# Reading an antibody interface, one substitution at a time

How does an antibody cover a surface that is greasy in one place and charged in the next? It has to bury hydrophobic side chains without stranding the charges beside them. That is the problem posed by this site on a nuclear transport factor 2 family protein from a Deltaproteobacteria bacterium.

Target sequence: MSQLSSDDRHAIGELLARYCFAIDHGRWSEFGAFFTEGCTLDFGKLMGTFTGQEGIARFAETLKASGVFMRHYTTNVVIRGDGGDGDGAHAESYVLAMTGAPGNLSQTTGRYEDDLVKIDGRWRIHVRRAVIELPGSER

Starting antibody Fv: VH: EVTLKESGPALVKPTQTLTLTCTFSGFIFDDPFVAIGWIRQPPGKALEWLANINSYDIKAYNPSLKNRLTISKDTSKNQVVLTMTNMDPVDTATYYCARALPGTLDVWGQGTMVTVSS VL: DIQMTQSPSSLSASVGDRVTITCLASEDIYALLAWYQQKPGKAPKLLIYAADELESGVPSRFSGSGSGTDYTLTISSLQPEDFATYYCQQGRTWYLTFGGGTKVEIK

Computed backbone of the complex, before any changes:
Amino acid sequence: MSQLSSDDRHAIGELLARYCFAIDHGRWSEFGAFFTEGCTLDFGKLMGTFTGQEGIARFAETLKASGVFMRHYTTNVVIRGDGGDGDGAHAESYVLAMTGAPGNLSQTTGRYEDDLVKIDGRWRIHVRRAVIELPGSER
Amino acid sequence: EVTLKESGPALVKPTQTLTLTCTFSGFIFDDPFVAIGWIRQPPGKALEWLANINSYDIKAYNPSLKNRLTISKDTSKNQVVLTMTNMDPVDTATYYCARALPGTLDVWGQGTMVTVSS
Amino acid sequence: DIQMTQSPSSLSASVGDRVTITCLASEDIYALLAWYQQKPGKAPKLLIYAADELESGVPSRFSGSGSGTDYTLTISSLQPEDFATYYCQQGRTWYLTFGGGTKVEIK
């Protein structure tokens, strides 16, 4: 039996989309609420790892300081329950990022691997791992 | 292995324009969160950041020097170029280029000494 | 401008000593703080990034700590190769600023 309802799956999809809009449009005041208190946001070697709400604030400041124009598109979202009581989930998705400056945009592809928890009826990201996939760089 | 190397004149006369070139290798300069920066150090004094440029031509300049600095890149040659106008003897320094990651300068060139005198 | 006040400007210490260098930012820098080591005639070398993360290949006797405006570099047991000048640097803003440096000399 699935531990996740159809409503849970839609709520998780909405959460992952709201993450993208918050980054892309600088909605930093609502960004921390997408995550748990003990969260981890892991961008590997280049951007590093950000833990807890202090880490989320640092991540926001890093992006604000970069001056980089960004649009993130999360697609192909696959969600499964974690086998518990319906308050845990794992999501896997692709991300396509348009990044750069006016007249000089590029595309980057990657994957998100997410551990999610439901707290007080609302889904939150507990762990997000980003894996950047650059096909030309490994040939 | 990531490397950066500065090149340019060792001696410049007052009022002339200094042109420095940073040639880098060992990475692809295509990530908007990666930049190449210039830092100088007068003899016996502290480090002073001058400018950054990322792969998308996003540029930042030291506010106290911005009217004198221009940074540009030629990605086909793996080069970043800094120009500094109206040189003065107080601009005598070792000039470094470095790779910038968010919040840090993780790899530095060996530096090139530039003396400004008559 | 975010100003970085580094102290002390110099210190004398013996091999084996615990050394502490402090860096004070004029405003919150959200742990976007790096530490560099520079030996005479050489380029600076990154030691610590993000206030407390050790750069690859840096000995574990180096550590960083702090938050907000107050940051510290600690060398737990000073070695002969650690006599150098140390710089902090804030990376919160696009235009970077360095501390004035701390020269660590042999006693």

All structures here are computed, and the effect of each substitution is inferred from those models rather than measured. Each round is compared with the reference, the best design so far. Numbering runs sequentially along each chain.

## Round 1: heavy-chain D31I

How does heavy-chain D31I compare with the starting design in predicted affinity?

Prediction: It falls short. The CDR-H1 aspartate rests against target L46. Isoleucine looks like a natural partner for leucine, yet the variant has no reliable modelled pose, so the contacts cannot explain the loss.

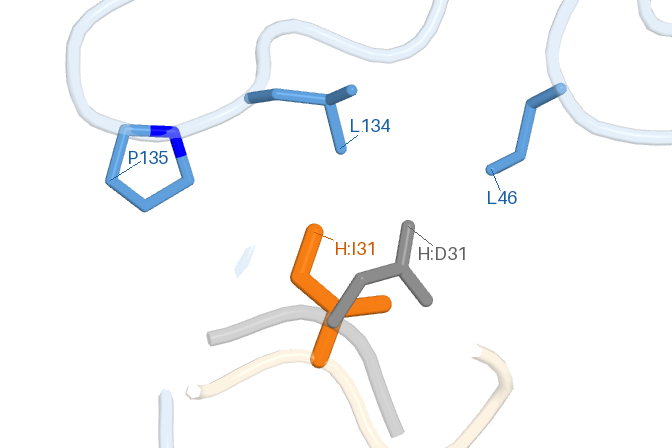
Heavy-chain D31I, with the old side chain gray, the new one orange, and target L46, L134 and P135 blue. Only one of the repeated predictions is pictured each time, with dashes for its possible hydrogen bonds; the text goes by what most predictions agree on, which may be fewer bonds.

## Round 2: heavy-chain P32L and I58L

Are heavy-chain P32L and I58L together expected to harm binding?

Prediction: Yes, they are deleterious. P32 in CDR-H1 and I58 in CDR-H2 both lie against target V68, and neither leucine can be placed with confidence. Lost proline rigidity or altered branching could be responsible, but the pair does not separate them.

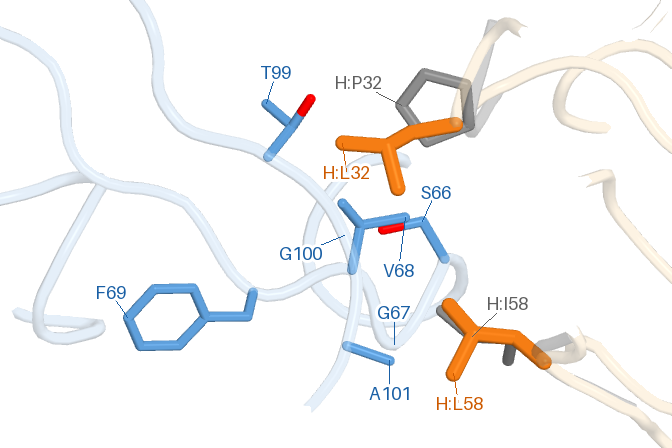
Heavy-chain P32L and I58L, laid onto the earlier pose, near target V68, T99 and A101.

## Round 3: heavy-chain D31F

Does heavy-chain D31F do anything to modelled binding?

Prediction: Yes, it strengthens it greatly. Where aspartate meets only target L46, phenylalanine reaches L46, M47, I132 and L134. Heavy-chain F33 also gains target V68, and light-chain A50 gains target R58. Since isoleucine fares poorly here, the ring's reach and flat shape probably matter beyond simple hydrophobicity. This variant becomes the reference.

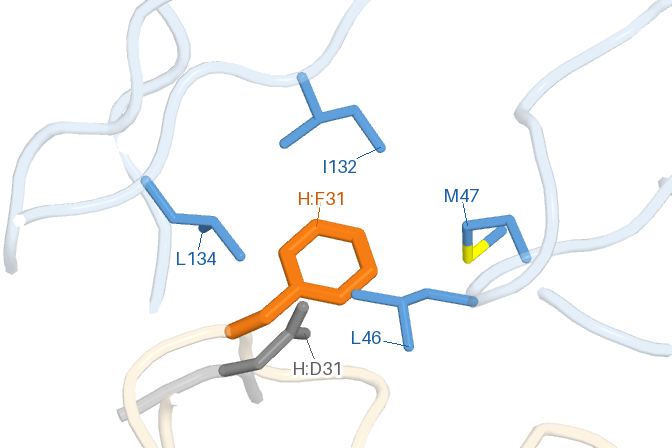
Heavy-chain D31F with target L46, M47, I132 and L134.

## Round 4: light-chain Y30L and R92S

Do light-chain Y30L and R92S leave predicted binding unchanged?

Prediction: No, it drops sharply. Y30 in CDR-L1 leans on target E61, while R92 in CDR-L3 forms a salt bridge with it. The variant's pose is uncertain. Serine cannot replace the positive charge, nor leucine the aromatic face, and either loss may contribute.

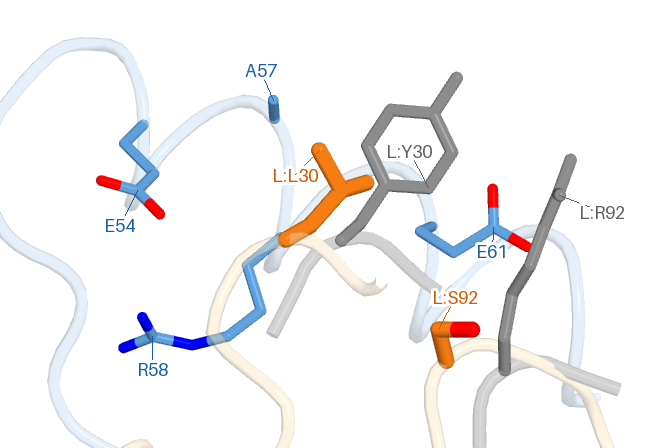
Light-chain Y30L and R92S with target E54, A57, R58 and E61.

## Round 5: light-chain A31L

How does the expected affinity of light-chain A31L compare with the reference?

Prediction: It outperforms the reference. This CDR-L1 alanine only grazes target R58, whereas leucine settles against target E54. Light-chain R92 also adds packing against target E61. The longer side chain plausibly covers the carbon portion of a glutamate, which offers packing surface despite its charged tip. A31L is carried forward.

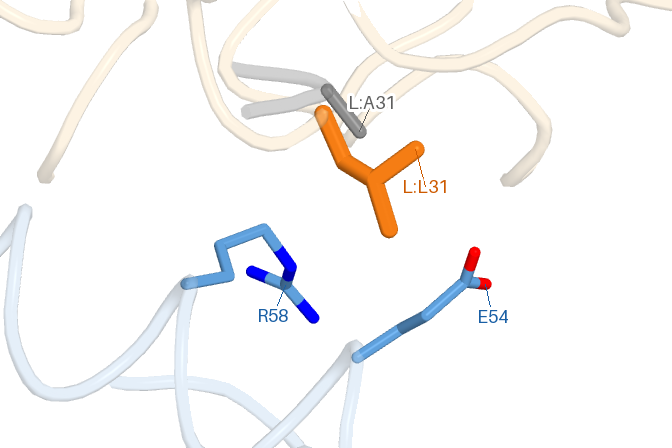
Light-chain A31L with target E54 and R58.

## Round 6: heavy-chain D30N

Is heavy-chain D30N deleterious to computed binding?

Prediction: Yes, severely. The CDR-H1 aspartate sits against target P135, and the asparagine variant yields no trustworthy pose. The two residues are nearly the same size, which suggests that the carboxylate matters, although a contact with proline does not explain why.

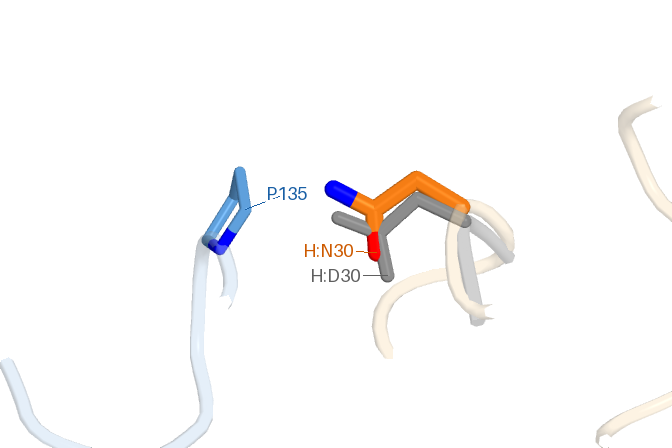
Heavy-chain D30N, laid onto the earlier pose, with target P135.

## Round 7: heavy-chain V34M

Does heavy-chain V34M affect predicted binding at all?

Prediction: Not really, it is about neutral. Valine and methionine both contact target L46 from CDR-H1. Heavy-chain Y56 gains packing and a hydrogen bond with target T99, while heavy-chain F31 loses target I132. These shifts may offset each other, and the reference stays as it is.

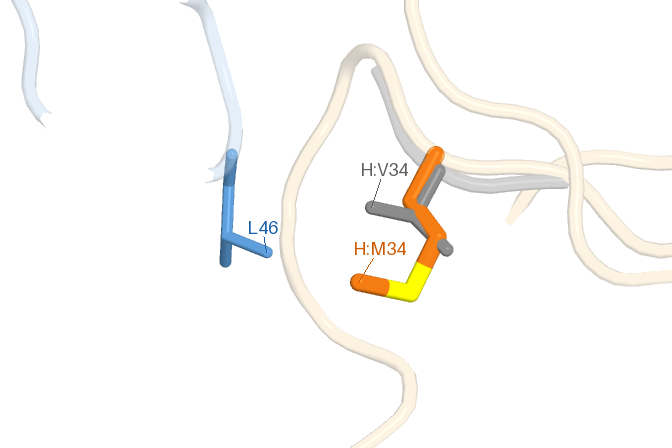
Heavy-chain V34M with target L46.

## Round 8: heavy-chain I28P

Does heavy-chain I28P leave modelled binding unchanged?

Prediction: No, it falls a long way. Isoleucine brushes target P135 and G136, and proline brushes L134 instead, while heavy-chain Y56 gains target T99. Such small changes do not account for the loss. Proline may force an unfavorable backbone shape on CDR-H1.

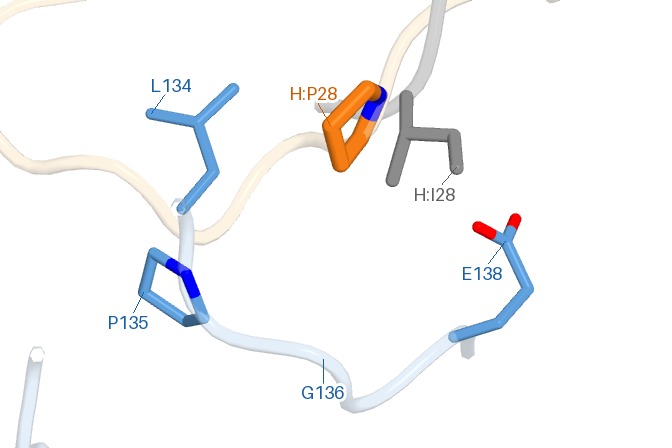
Heavy-chain I28P with target L134, P135, G136 and E138.

## Round 9: heavy-chain Y56R and L101K

How does the variant with heavy-chain Y56R and L101K compare in predicted affinity?

Prediction: It falls far short of the reference. Y56 in CDR-H2 lies against target G100, N104 and S106 and hydrogen-bonds to S106. Arginine still meets G100 and S106 but bonds to target T99 and T108. In CDR-H3, lysine trades a faint touch on target L46 for a hydrogen bond to the target K45 backbone.

Heavy-chain P32 gains target T99, but heavy-chain V34 and I58 lose target L46 and A101, respectively. The new bonds may not repay the lost packing and the cost of partly burying two charges. Neither substitution can be blamed alone.

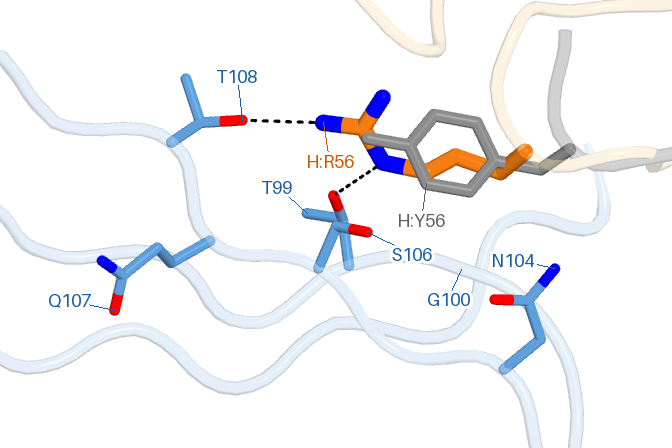
Heavy-chain Y56R with target T99, G100, N104, S106 and T108.

## Round 10: light-chain L32D

Is light-chain L32D expected to hurt binding?

Prediction: Yes, badly. The CDR-L1 leucine spans target R58 and E61, and no dependable pose emerges with aspartate. Although it might pair with the arginine, aspartate probably sacrifices nonpolar packing and repels the glutamate.

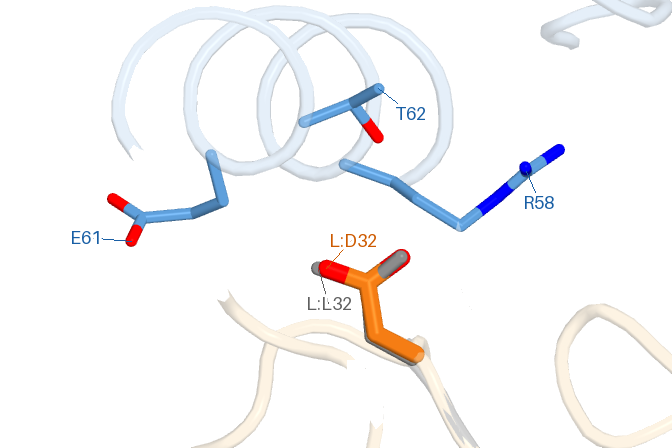
Light-chain L32D, laid onto the earlier pose, with target R58, E61 and T62.

## Round 11: heavy-chain D30L

Does heavy-chain D30L do anything to computed binding?

Prediction: Yes, it weakens it greatly. Leucine might seem better suited than aspartate to target P135, but the variant cannot be positioned reliably. Both a polar and a greasy replacement lose ground, so aspartate may support the loop's shape or the local charge balance.

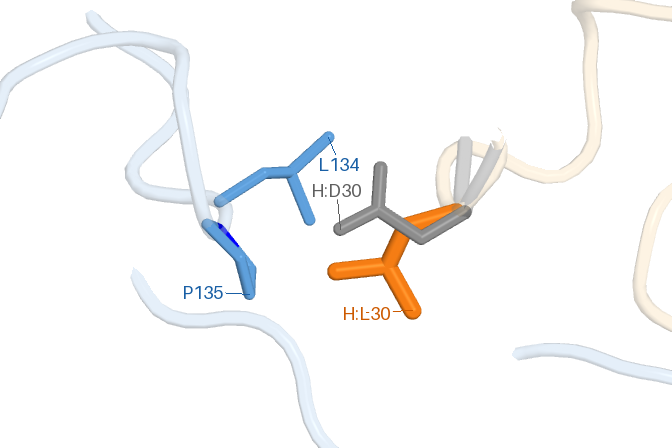
Heavy-chain D30L, laid onto the earlier pose, with target L134 and P135.

## Round 12: heavy-chain P32H

Does heavy-chain P32H leave predicted binding as it is?

Prediction: No, it goes down steeply. Proline fits against target V68, whereas histidine's placement is unresolved. A need for a compact, rigid residue would fit both this result and the earlier pair containing P32L.

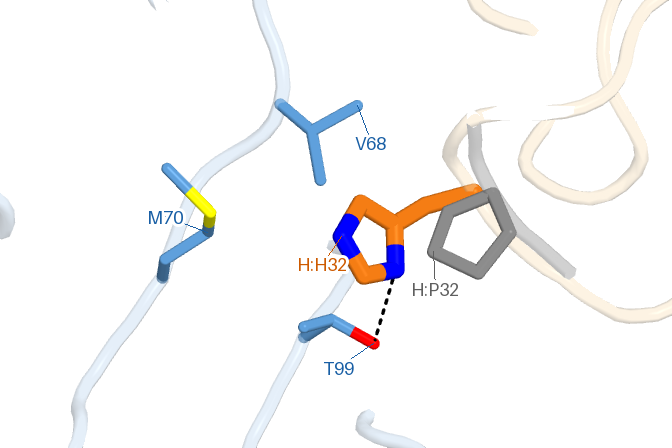
Heavy-chain P32H with target V68, M70 and T99.

## Round 13: heavy-chain F33I

How does heavy-chain F33I measure up in expected affinity?

Prediction: It trails the reference by a wide margin. This CDR-H1 ring nestles among target M47, L63, S66, V68 and M70. The isoleucine variant has no convincing pose, and its smaller, branched side chain probably cannot span that largely hydrophobic patch.

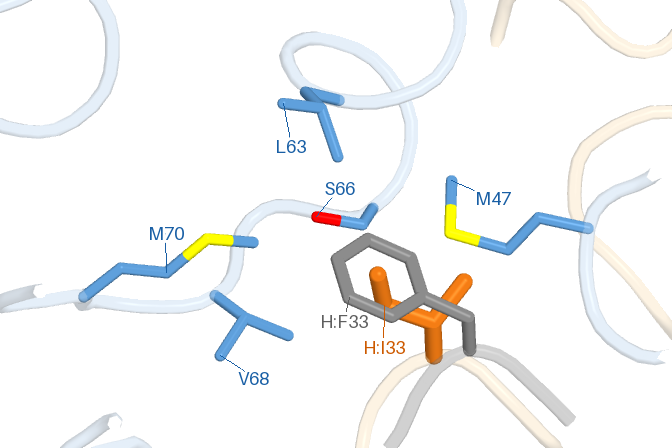
Heavy-chain F33I with target M47, L63, S66, V68 and M70.

## Round 14: light-chain A50W

Is light-chain A50W deleterious to modelled binding?

Prediction: Yes, strongly. The CDR-L2 alanine contacts target R58. Tryptophan keeps that contact and adds target G48, while heavy-chain Y56 gains target T99. These additions do not explain the decline, though the bulky ring may disturb how the antibody seats.

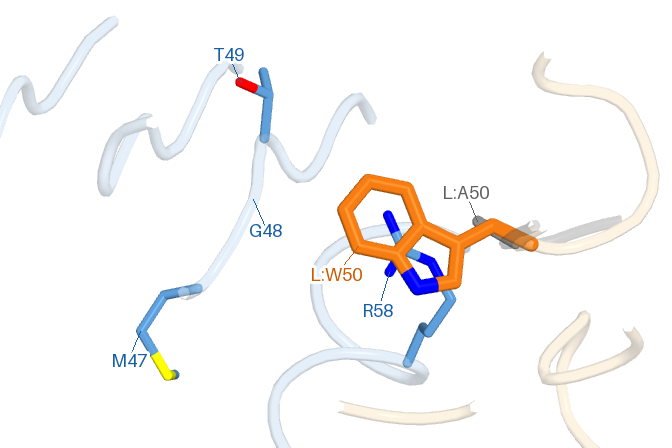
Light-chain A50W with target M47, G48, T49 and R58.

## Round 15: heavy-chain V34M and S55Q

Do heavy-chain V34M and S55Q together do anything to predicted binding?

Prediction: Yes, they strengthen it. Methionine only skims target L46, where valine packs against it. In CDR-H2, serine has no stable target contact, and glutamine lightly touches target N104 and S106. Heavy-chain P32 moves from target V68 to T99, heavy-chain Y56 gains packing and a hydrogen bond with T99, and heavy-chain F31 loses target I132.

V34M alone is about neutral and already brings the Y56 bond, so S55Q appears to make the difference, by itself or in concert with methionine. Both substitutions are kept.

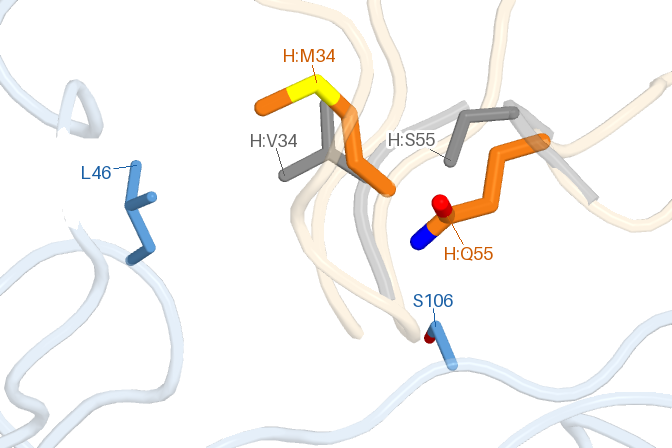
Heavy-chain V34M and S55Q with target L46 and S106.

## Which design comes out on top?

The best design combines heavy-chain D31F, V34M and S55Q with light-chain A31L. It is predicted to bind far better than the start, and its interface is modelled with confidence.

Final sequence: VH: EVTLKESGPALVKPTQTLTLTCTFSGFIFDFPFMAIGWIRQPPGKALEWLANINQYDIKAYNPSLKNRLTISKDTSKNQVVLTMTNMDPVDTATYYCARALPGTLDVWGQGTMVTVSS VL: DIQMTQSPSSLSASVGDRVTITCLASEDIYLLLAWYQQKPGKAPKLLIYAADELESGVPSRFSGSGSGTDYTLTISSLQPEDFATYYCQQGRTWYLTFGGGTKVEIK

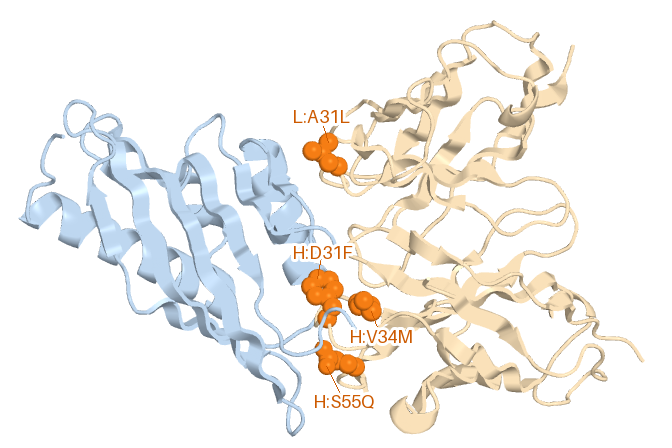
The final complex, with the target pale blue, the antibody pale orange, and side chains that differ from the start as orange spheres.

## What does this target want from a binder?

The predictions favor aromatic rings on the hydrophobic patch: heavy-chain F31 against target L46 and M47, and heavy-chain F33 among target M47, L63, V68 and M70. Nearby, they favor keeping heavy-chain I28, D30 and a compact P32. Along target T99 to S106, the preferred arrangement has heavy-chain Y56 both packing and hydrogen-bonding, with polar Q55 and nonpolar I58 alongside.

On the charged helix, the models favor light-chain leucines at 31 and 32 against target E54, R58 and E61, with a small light-chain residue at 50. Light-chain Y30 and R92, tested only together, supply a ring and a positive charge beside target E61.

The predictions argue against isoleucine in place of either heavy-chain phenylalanine, proline at heavy-chain 28, and paired positive charges at heavy-chain 56 and 101. They also disfavor an acid at light-chain 32 and a bulky ring at light-chain 50. Extra contacts alone do not ensure better predicted binding.